Antibody recognition of the sulfur carrier protein ThiS

The surface of ThiS covered in this study is made of strands, their neighboring loops and a little helix, and it mixes nonpolar side chains with polar and charged ones. The protein comes from Gammaproteobacteria, and the binder is an antibody Fv. All structures and binding effects are computational estimates, and none has been checked by experiment.

Target sequence: MPKLSLNGEQITLLDLKSLSSLLDDQGYQSQKIAVAINGSFVPRSQYGETMVNDNDEVDVIQAVGGG

Starting antibody: VH: EVQLQQSGVELVRAGSSVKMSCKASGYTFTDHAMNWVKQRPGQGLEWIGYNNLRRDVITYNEKFKGKTTLTVDKSSNTAYMQLRSLTSEDSAVYFCARSGRRAGALMGDYWGQGTTLTVSS VL: DIQMTQIPSSLSASLGDRVSISCRASQDIDSGVNWYQQKPDGTIKLLIYFTSNLESGVPSRFSGSGSGTDYSLTISNLEQEDIATYFCQQLLSNSRTFGGGTKLEIK

Backbone model:
């Protein structure tokens, strides 16, 4: 089972999945966040085609502000 | 408290190599990537690369791949940067900077004080 | 490679002023911009991450905004301690390019 870090906490997945699926499962709304995987920024347009892998470090920031 | 203590001033001859250090304290060293940044006098900042200590993966800015080698000693919580084949273009202040855990702070939530390198002919 | 054009290169203002510093990216960077302050003694601090998020301990008179290719840092109610050089940085590509810097002085 893949294991990855989400904001510094380890989580275990049943299957490998896309970043968008991970974010949905974790309750994030994609227009209100920014994401880095292993220190590299991931644009929102790439969430659906970006796969999260075993030992990945996923960092999610929730955006502040209205705009 | 998070601290990054860098090694002292370096005065070296052109053509030689130099290895500078960045000792981390106040946090779990392997939880955060370590970045390196170059600042030439009167010029902006250039990102050199980082070492992802959890994954043992190094990523370089393409401009610095042939110039730099990034290493760590996890037992002493110390990151190193080696510069080779030094020229006057390498004279600069070099900073280490810790990546934060958040995407927007992934580079440089805490910075070292800088190491000044002067390359003489 | 993504270039960051930072304007102005230097700025002179009075205490209490509101000033803005602009960074333009050579391509859309999807809000992946940080802002840093370098004090005259050379120390560097993160001010703003991901366009508009204020780093812990940074005064609320600092704010960031922008989208696409155009980003700005605004300092309201300028104070003496704000004398510094300010840099933007794009985070989208592995060059992680900084802007050229803006040196802020008090006249």
């Amino acid at each position: 089972m893949p294991k990855l870090s989400l904001n510094g906490e380890q989580i275990t997945l049943l299957d490998l999945k896309s970043l968008s699926s991970l974010l949905d499962d974790q309750g994030y709304q994609s227009q209100k966040i920014a994401v880095a995987i292993n220190g590299s920024f991931v644009p929102r347009s790439q969430y659906g085609e970006t796969m999260v892998n075993d030992n990945d470090e996923v960092d999610v920031i929730q955006a502040v502000g209205g705009g | 408290e998070v601290q990054l203590q860098q090694s002292g001033v370096e005065l070296v001859r052109a053509g030689s190599s130099v290895k500078m250090s960045c000792k981390a304290s106040g946090y779990t060293f392997t939880d955060h990537a370590m970045n390196w940044v170059k600042q030439r006098p009167g010029q902006g900042l250039e990102w050199i690369g980082y070492n992802n200590l959890r994954r043992d993966v190094i990523t370089y800015n393409e401009k610095f791949k042939g110039k730099t080698t990034l290493t760590v000693d996890k037992s002493s919580n110390t990151a190193y940067m080696q510069l080779r084949s030094l020229t006057s273009e390498d004279s600069a202040v070099y900073f280490c900077a810790r990546s934060g855990r958040r995407a927007g702070a992934l580079m440089g939530d805490y910075w070292g004080q800088g190491t000044t390198l002067t390359v003489s002919s | 490679d993504i270039q960051m054009t930072q304007i102005p290169s230097s700025l002179s203002a009075s205490l209490g002023d509101r000033v803005s510093i602009s960074c333009r990216a050579s391509q859309d960077i999807d809000s992946g911009v940080n802002w840093y302050q370098q004090k005259p003694d050379g120390t560097i601090k993160l001010l703003i991450y991901f366009t508009s998020n204020l780093e812990s301990g940074v005064p609320s008179r600092f704010s960031g905004s922008g989208s696409g290719t155009d980003y700005s840092l605004t300092i309201s109610n300028l104070e003496q301690e704000d004398i510094a050089t300010y840099f933007c940085q794009q985070l989208l590509s592995n060059s992680r390019t900084f802007g050229g810097g803006t040196k802020l002085e008090i006249k």

Residues are numbered sequentially along each chain, without an antibody numbering scheme. Antibody residues are marked heavy-chain or light-chain, and all others belong to ThiS. Each trial is compared with the parent sequence, the best design up to that point.

Trial 1. Heavy-chain A103G in CDR-H3 is combined with light-chain L92Y in CDR-L3, and computed binding goes up sharply. The starting antibody has no reliable placement on ThiS, whereas the variant takes up a defined one. The glycine's backbone forms hydrogen bonds to target N7 and D59, and the tyrosine lies against F41 and P43. Losing a methyl group may let the loop approach more closely, and an aromatic ring suits a phenylalanine and proline surface, though the two contributions cannot be separated. Both substitutions enter the parent sequence.

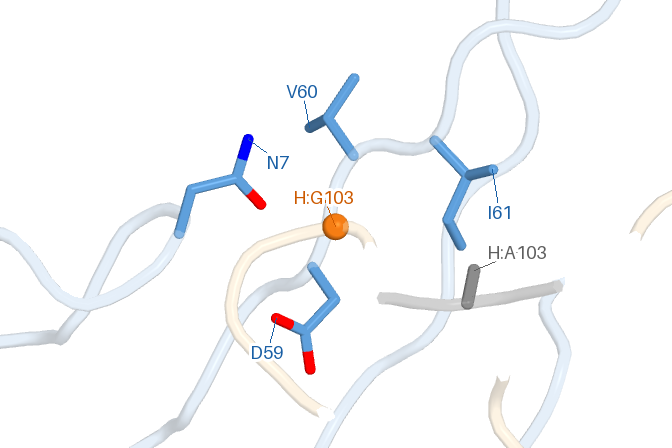
Heavy-chain A103G near target N7, D59, V60 and I61, with the old binder laid onto the new pose; the old side chain is gray, the new one orange and target residues blue. Throughout, dashed lines are the polar contacts of just the one model drawn; some don't hold up in repeat predictions, and the text doesn't count them.

Trial 2. With light-chain S31G in CDR-L1 and F50V in CDR-L2, computed binding goes down by a wide margin. Light-chain position 31 has no persistent target contact in either form. The phenylalanine, however, spans target A34, F41 and I61, and valine reaches only I61. Heavy-chain R102 and G103 also lose their contacts with N7. Poorer coverage of the nonpolar patch is the likelier cause, and the parent sequence stays.

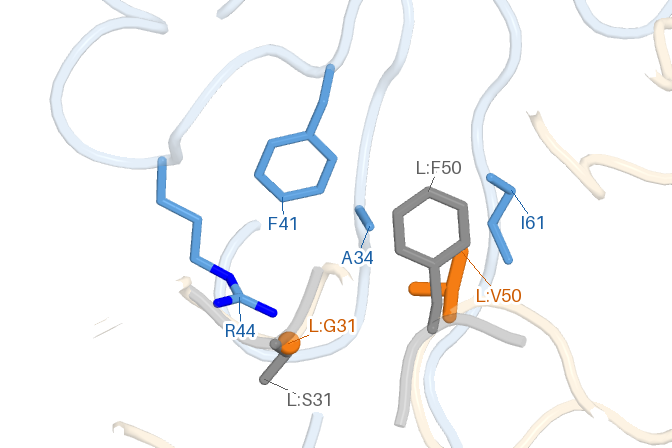
Light-chain F50V and S31G with target A34, F41, R44 and I61.

Trial 3. Heavy-chain R54E and R55A alter adjacent residues of CDR-H2. Computed binding goes down steeply, and the variant cannot be placed with confidence. In the parent sequence, the first arginine forms a salt bridge with target E57 and the second rests against N38. Glutamate would bring a like charge to E57, and alanine is probably too short to replace the N38 contact. Neither is kept.

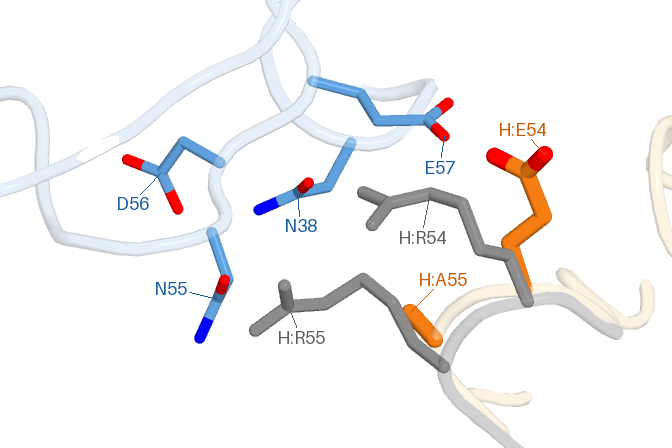
Heavy-chain R55A and R54E with target N38, N55, D56 and E57.

Trial 4. When heavy-chain R101G in CDR-H3 accompanies light-chain Y92I, computed binding goes far down and the binding mode becomes uncertain. The arginine only grazes target G8 and D59, while the tyrosine covers F41 and P43. Isoleucine, like the original leucine, lacks a flat ring for that surface, although a glycine could also loosen CDR-H3. The pair is dropped.

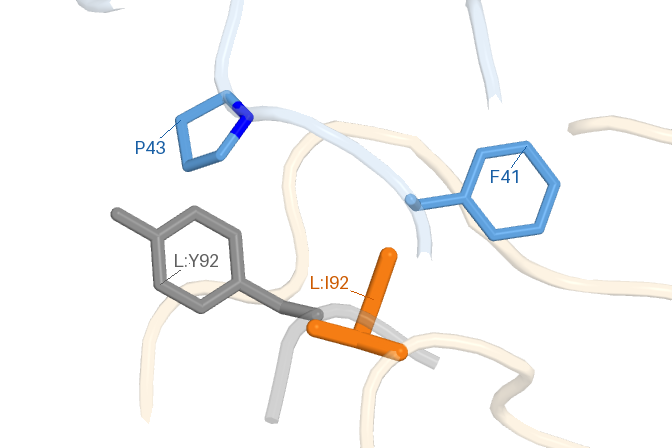
Light-chain Y92I with target F41 and P43.

Trial 5. The substitutions are heavy-chain Y50H in CDR-H2 and heavy-chain R101K, and computed binding goes down. The tyrosine brushes target N38, G39 and S40, but the smaller histidine brushes only G39. Lysine retains the positive charge yet loses the arginine's faint contacts with G8 and D59. Farther away, light-chain N53 gives up a hydrogen bond to the Q62 backbone. These peripheral residues may help seat the antibody, and the parent sequence keeps both.

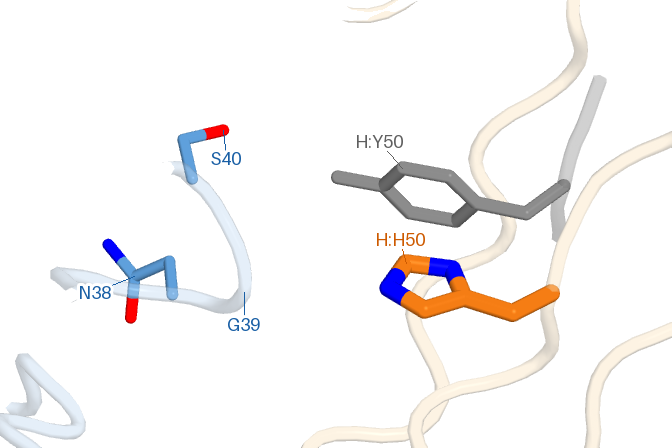
Heavy-chain Y50H with target N38, G39 and S40.

Trial 6. Pairing heavy-chain M107A in CDR-H3 with light-chain S31D sends computed binding down. The aspartate forms salt bridges with target K32 and R44 where serine had no lasting contact, and heavy-chain position 107 has no stable contact before or after. Other contacts shift: heavy-chain A105 meets D59 and L106 meets F41, heavy-chain G103 loses its bond to N7, and light-chain N53 exchanges the backbone of Q62 for that of V64. These changes do not clearly explain the decline, though the methionine might support the loop from within. The variant is set aside.

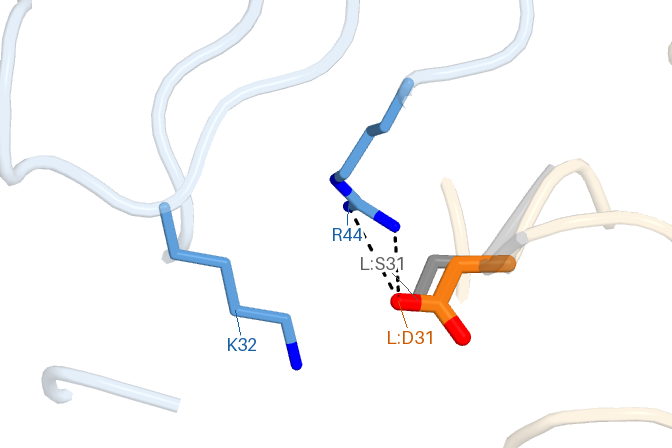
Light-chain S31D with target K32 and R44.

Trial 7. Heavy-chain L106Y in CDR-H3 is tested with light-chain R96K in CDR-L3. Computed binding goes down heavily, and no dependable complex emerges. The leucine sits against target A36 and G39, where tyrosine may be too bulky. The arginine donates a hydrogen bond to the G39 backbone, which the shorter lysine may not reach. Either could be responsible, and neither is adopted.

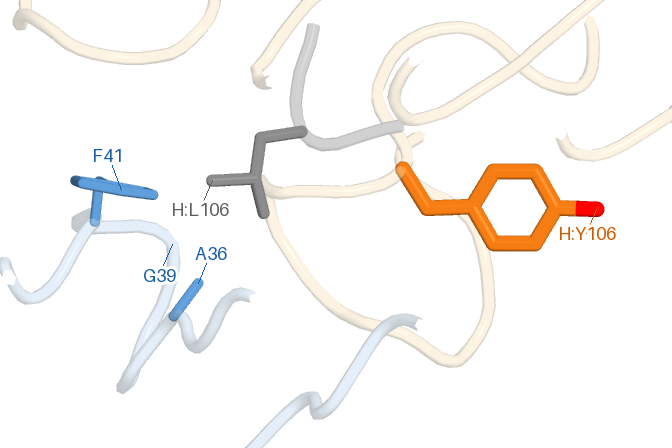
Heavy-chain L106Y with target A36, G39 and F41.

Trial 8. For heavy-chain R54H together with heavy-chain G103F, computed binding goes down a long way, leaving the antibody's position unresolved. Histidine is short and mostly neutral, a poor replacement in the salt bridge to target E57. Phenylalanine adds a large ring where the glycine backbone bonds to N7 and D59, and plausibly crowds that close approach. The parent sequence is unchanged.

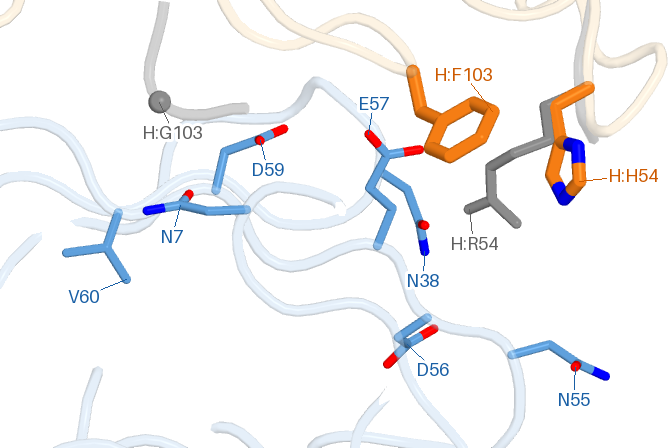
Heavy-chain G103F and R54H near target N7, N38, N55, D56, E57, D59 and V60, with the variant laid onto the earlier design's pose.

Trial 9. Heavy-chain R101F and L106Y put two aromatic residues into CDR-H3, and computed binding goes down greatly. Again there is no trustworthy placement. The phenylalanine removes a positive charge near target D59, and the tyrosine replaces the leucine that fits against A36 and G39. The result echoes trial 7 and suggests limited room there, but the tyrosine is never tested alone. Both are discarded.

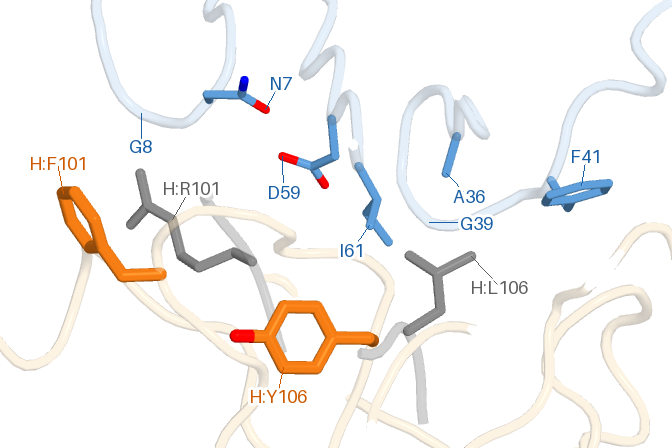
Heavy-chain L106Y and R101F with target N7, G8, A36, G39, F41, D59 and I61.

Trial 10. Light-chain Y49L, in the framework, is combined with light-chain Y92W. Computed binding goes down sharply, with no well-defined complex. In the parent sequence, the framework tyrosine touches target I61, and the CDR-L3 tyrosine lies on F41 and P43. Leucine may fall short of I61, or tryptophan may be too broad for its site despite being aromatic. Both tyrosines remain.

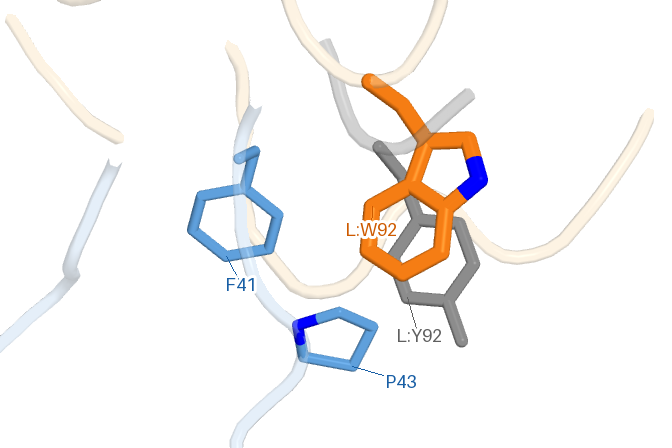
Light-chain Y92W with target F41 and P43.

Trial 11. Light-chain S31D returns, now with light-chain G32M, and computed binding goes up by a large margin. The aspartate gains salt bridges to target K32 and R44, and methionine lies against F41, which glycine scarcely reached. Light-chain D30 trades its salt bridge with R44 for a hydrogen bond from its own backbone. Heavy-chain R101 gains a salt bridge to D59 and heavy-chain Y50 bonds to the G39 backbone, while heavy-chain G103 loses its bond to N7 and L106 leaves A36. The same aspartate bridges appeared in trial 6 without a net gain, so the methionine may supply the benefit, or the earlier heavy-chain M107A may have masked it. Both substitutions join the parent sequence.

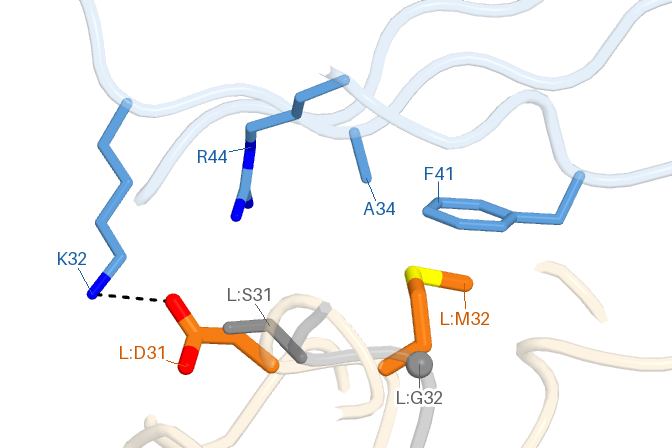
Light-chain S31D and G32M with target K32, A34, F41 and R44.

Trial 12. With heavy-chain R102Y and G104R in CDR-H3, computed binding goes up. The tyrosine extends the old contact with target N7 to G8, and its backbone forms a hydrogen bond to D59. The new arginine, like the glycine before it, only skims I61. Heavy-chain L106 now nestles against A36 and I61. The contacts point to the tyrosine and a better-seated loop, though the arginine could also affect the loop's shape. The pair is carried forward.

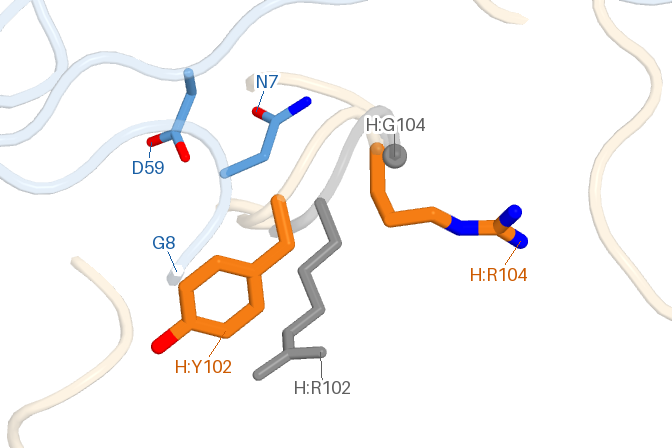
Heavy-chain R102Y and G104R with target N7, G8 and D59.

Trial 13. Light-chain F50Y and N53Y both lie in CDR-L2, and computed binding goes down steeply. The phenylalanine by now contacts target K32, I33, A34, I61, Q62 and A63, of which its replacement retains only A34 and I61. The asparagine bonds to the backbone of Q62 and V64; its replacement bonds to Q62 and A63 and loses V64. Heavy-chain Y50 loses its bond to G39, and heavy-chain R101 its salt bridge to E57 and close fit against D59. An added hydroxyl in a snug site, or the extra bulk nearby, may displace the antibody. The parent sequence stands.

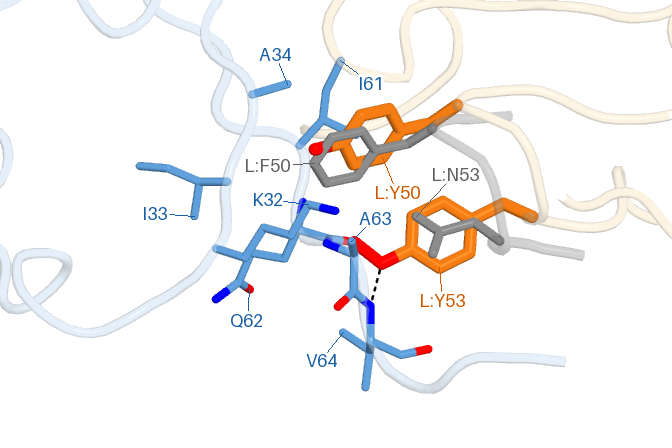
Light-chain F50Y and N53Y with target K32, I33, A34, I61, Q62, A63 and V64.

Trial 14. Heavy-chain G103S comes with light-chain D30E in CDR-L1, and computed binding goes down. The glycine's backbone bond to target N7, present again in the parent sequence, gives way to a serine bond to the V60 backbone. Glutamate keeps the contacts with F41 and R44 and adds P43, but the bond from its own backbone to R44 is gone. Each small enlargement may disturb a close backbone approach, and neither is retained.

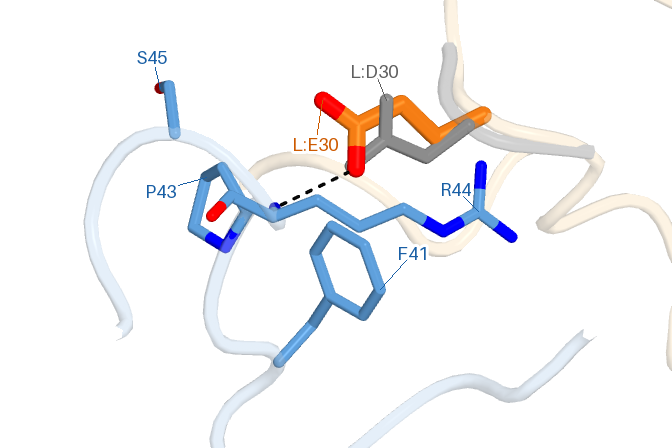
Light-chain D30E with target F41, P43, R44 and S45.

Trial 15. Under heavy-chain R101S and light-chain N53D, computed binding goes down. Serine gives up the arginine's salt bridges to target E57 and D59 and only grazes D59. Aspartate still lies against A63 and V64 and bonds to the V64 backbone, but loses the Q62 bond, perhaps because it lacks asparagine's donor group. A new backbone bond from heavy-chain G103 to D59 apparently does not compensate, and the variant is dropped.

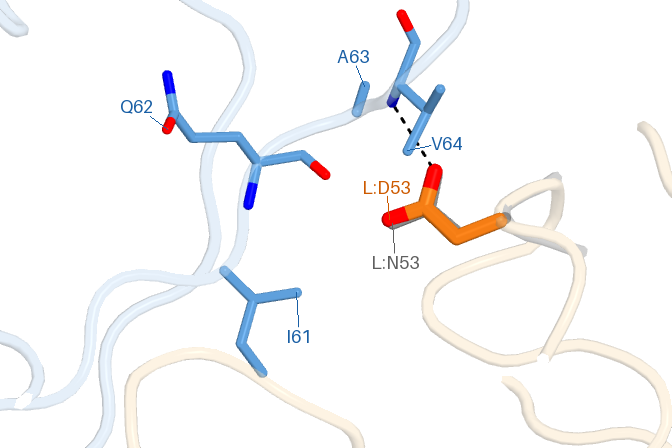
Light-chain N53D with target I61, Q62, A63 and V64.

The best design is the one from trial 12, with heavy-chain R102Y, A103G and G104R and light-chain S31D, G32M and L92Y. Its modeled interface is well defined, and its computed binding is far above that of the starting antibody.

Final antibody: VH: EVQLQQSGVELVRAGSSVKMSCKASGYTFTDHAMNWVKQRPGQGLEWIGYNNLRRDVITYNEKFKGKTTLTVDKSSNTAYMQLRSLTSEDSAVYFCARSGRYGRALMGDYWGQGTTLTVSS VL: DIQMTQIPSSLSASLGDRVSISCRASQDIDDMVNWYQQKPDGTIKLLIYFTSNLESGVPSRFSGSGSGTDYSLTISNLEQEDIATYFCQQLYSNSRTFGGGTKLEIK

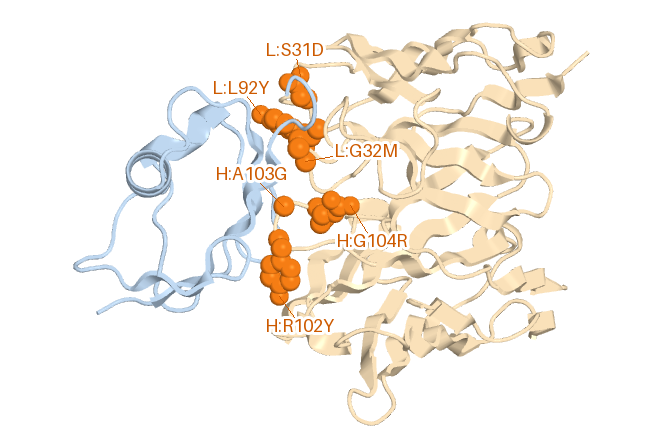
The whole final complex, with ThiS pale blue, the antibody pale orange and side chains that differ from the start as orange spheres.

The predictions favor a closely fitted nonpolar center, though every substitution was tested in a pair and preferences at single positions remain inferences. Target A34, A36, F41, P43 and I61 are covered by light-chain M32, Y49, F50 and Y92 and heavy-chain L106. Around them, heavy-chain R54 and R101 offer positive charge to E57 and D59, and light-chain D31 offers negative charge to K32 and R44, beside the short light-chain D30.

The models also favor residues that can approach the target's loops closely. Heavy-chain Y102 and G103 bond through their backbones to D59 and N7. Heavy-chain Y50, N52 and R55 and light-chain R96 supply hydrogen bonds around N38, G39 and S40, and light-chain N53 to the backbone of Q62 and V64. The predictions argue against any side chain at heavy-chain position 103, tyrosine at heavy-chain 106, loss of the arginines facing the acidic residues, and either smaller or larger replacements for light-chain F50 and Y92.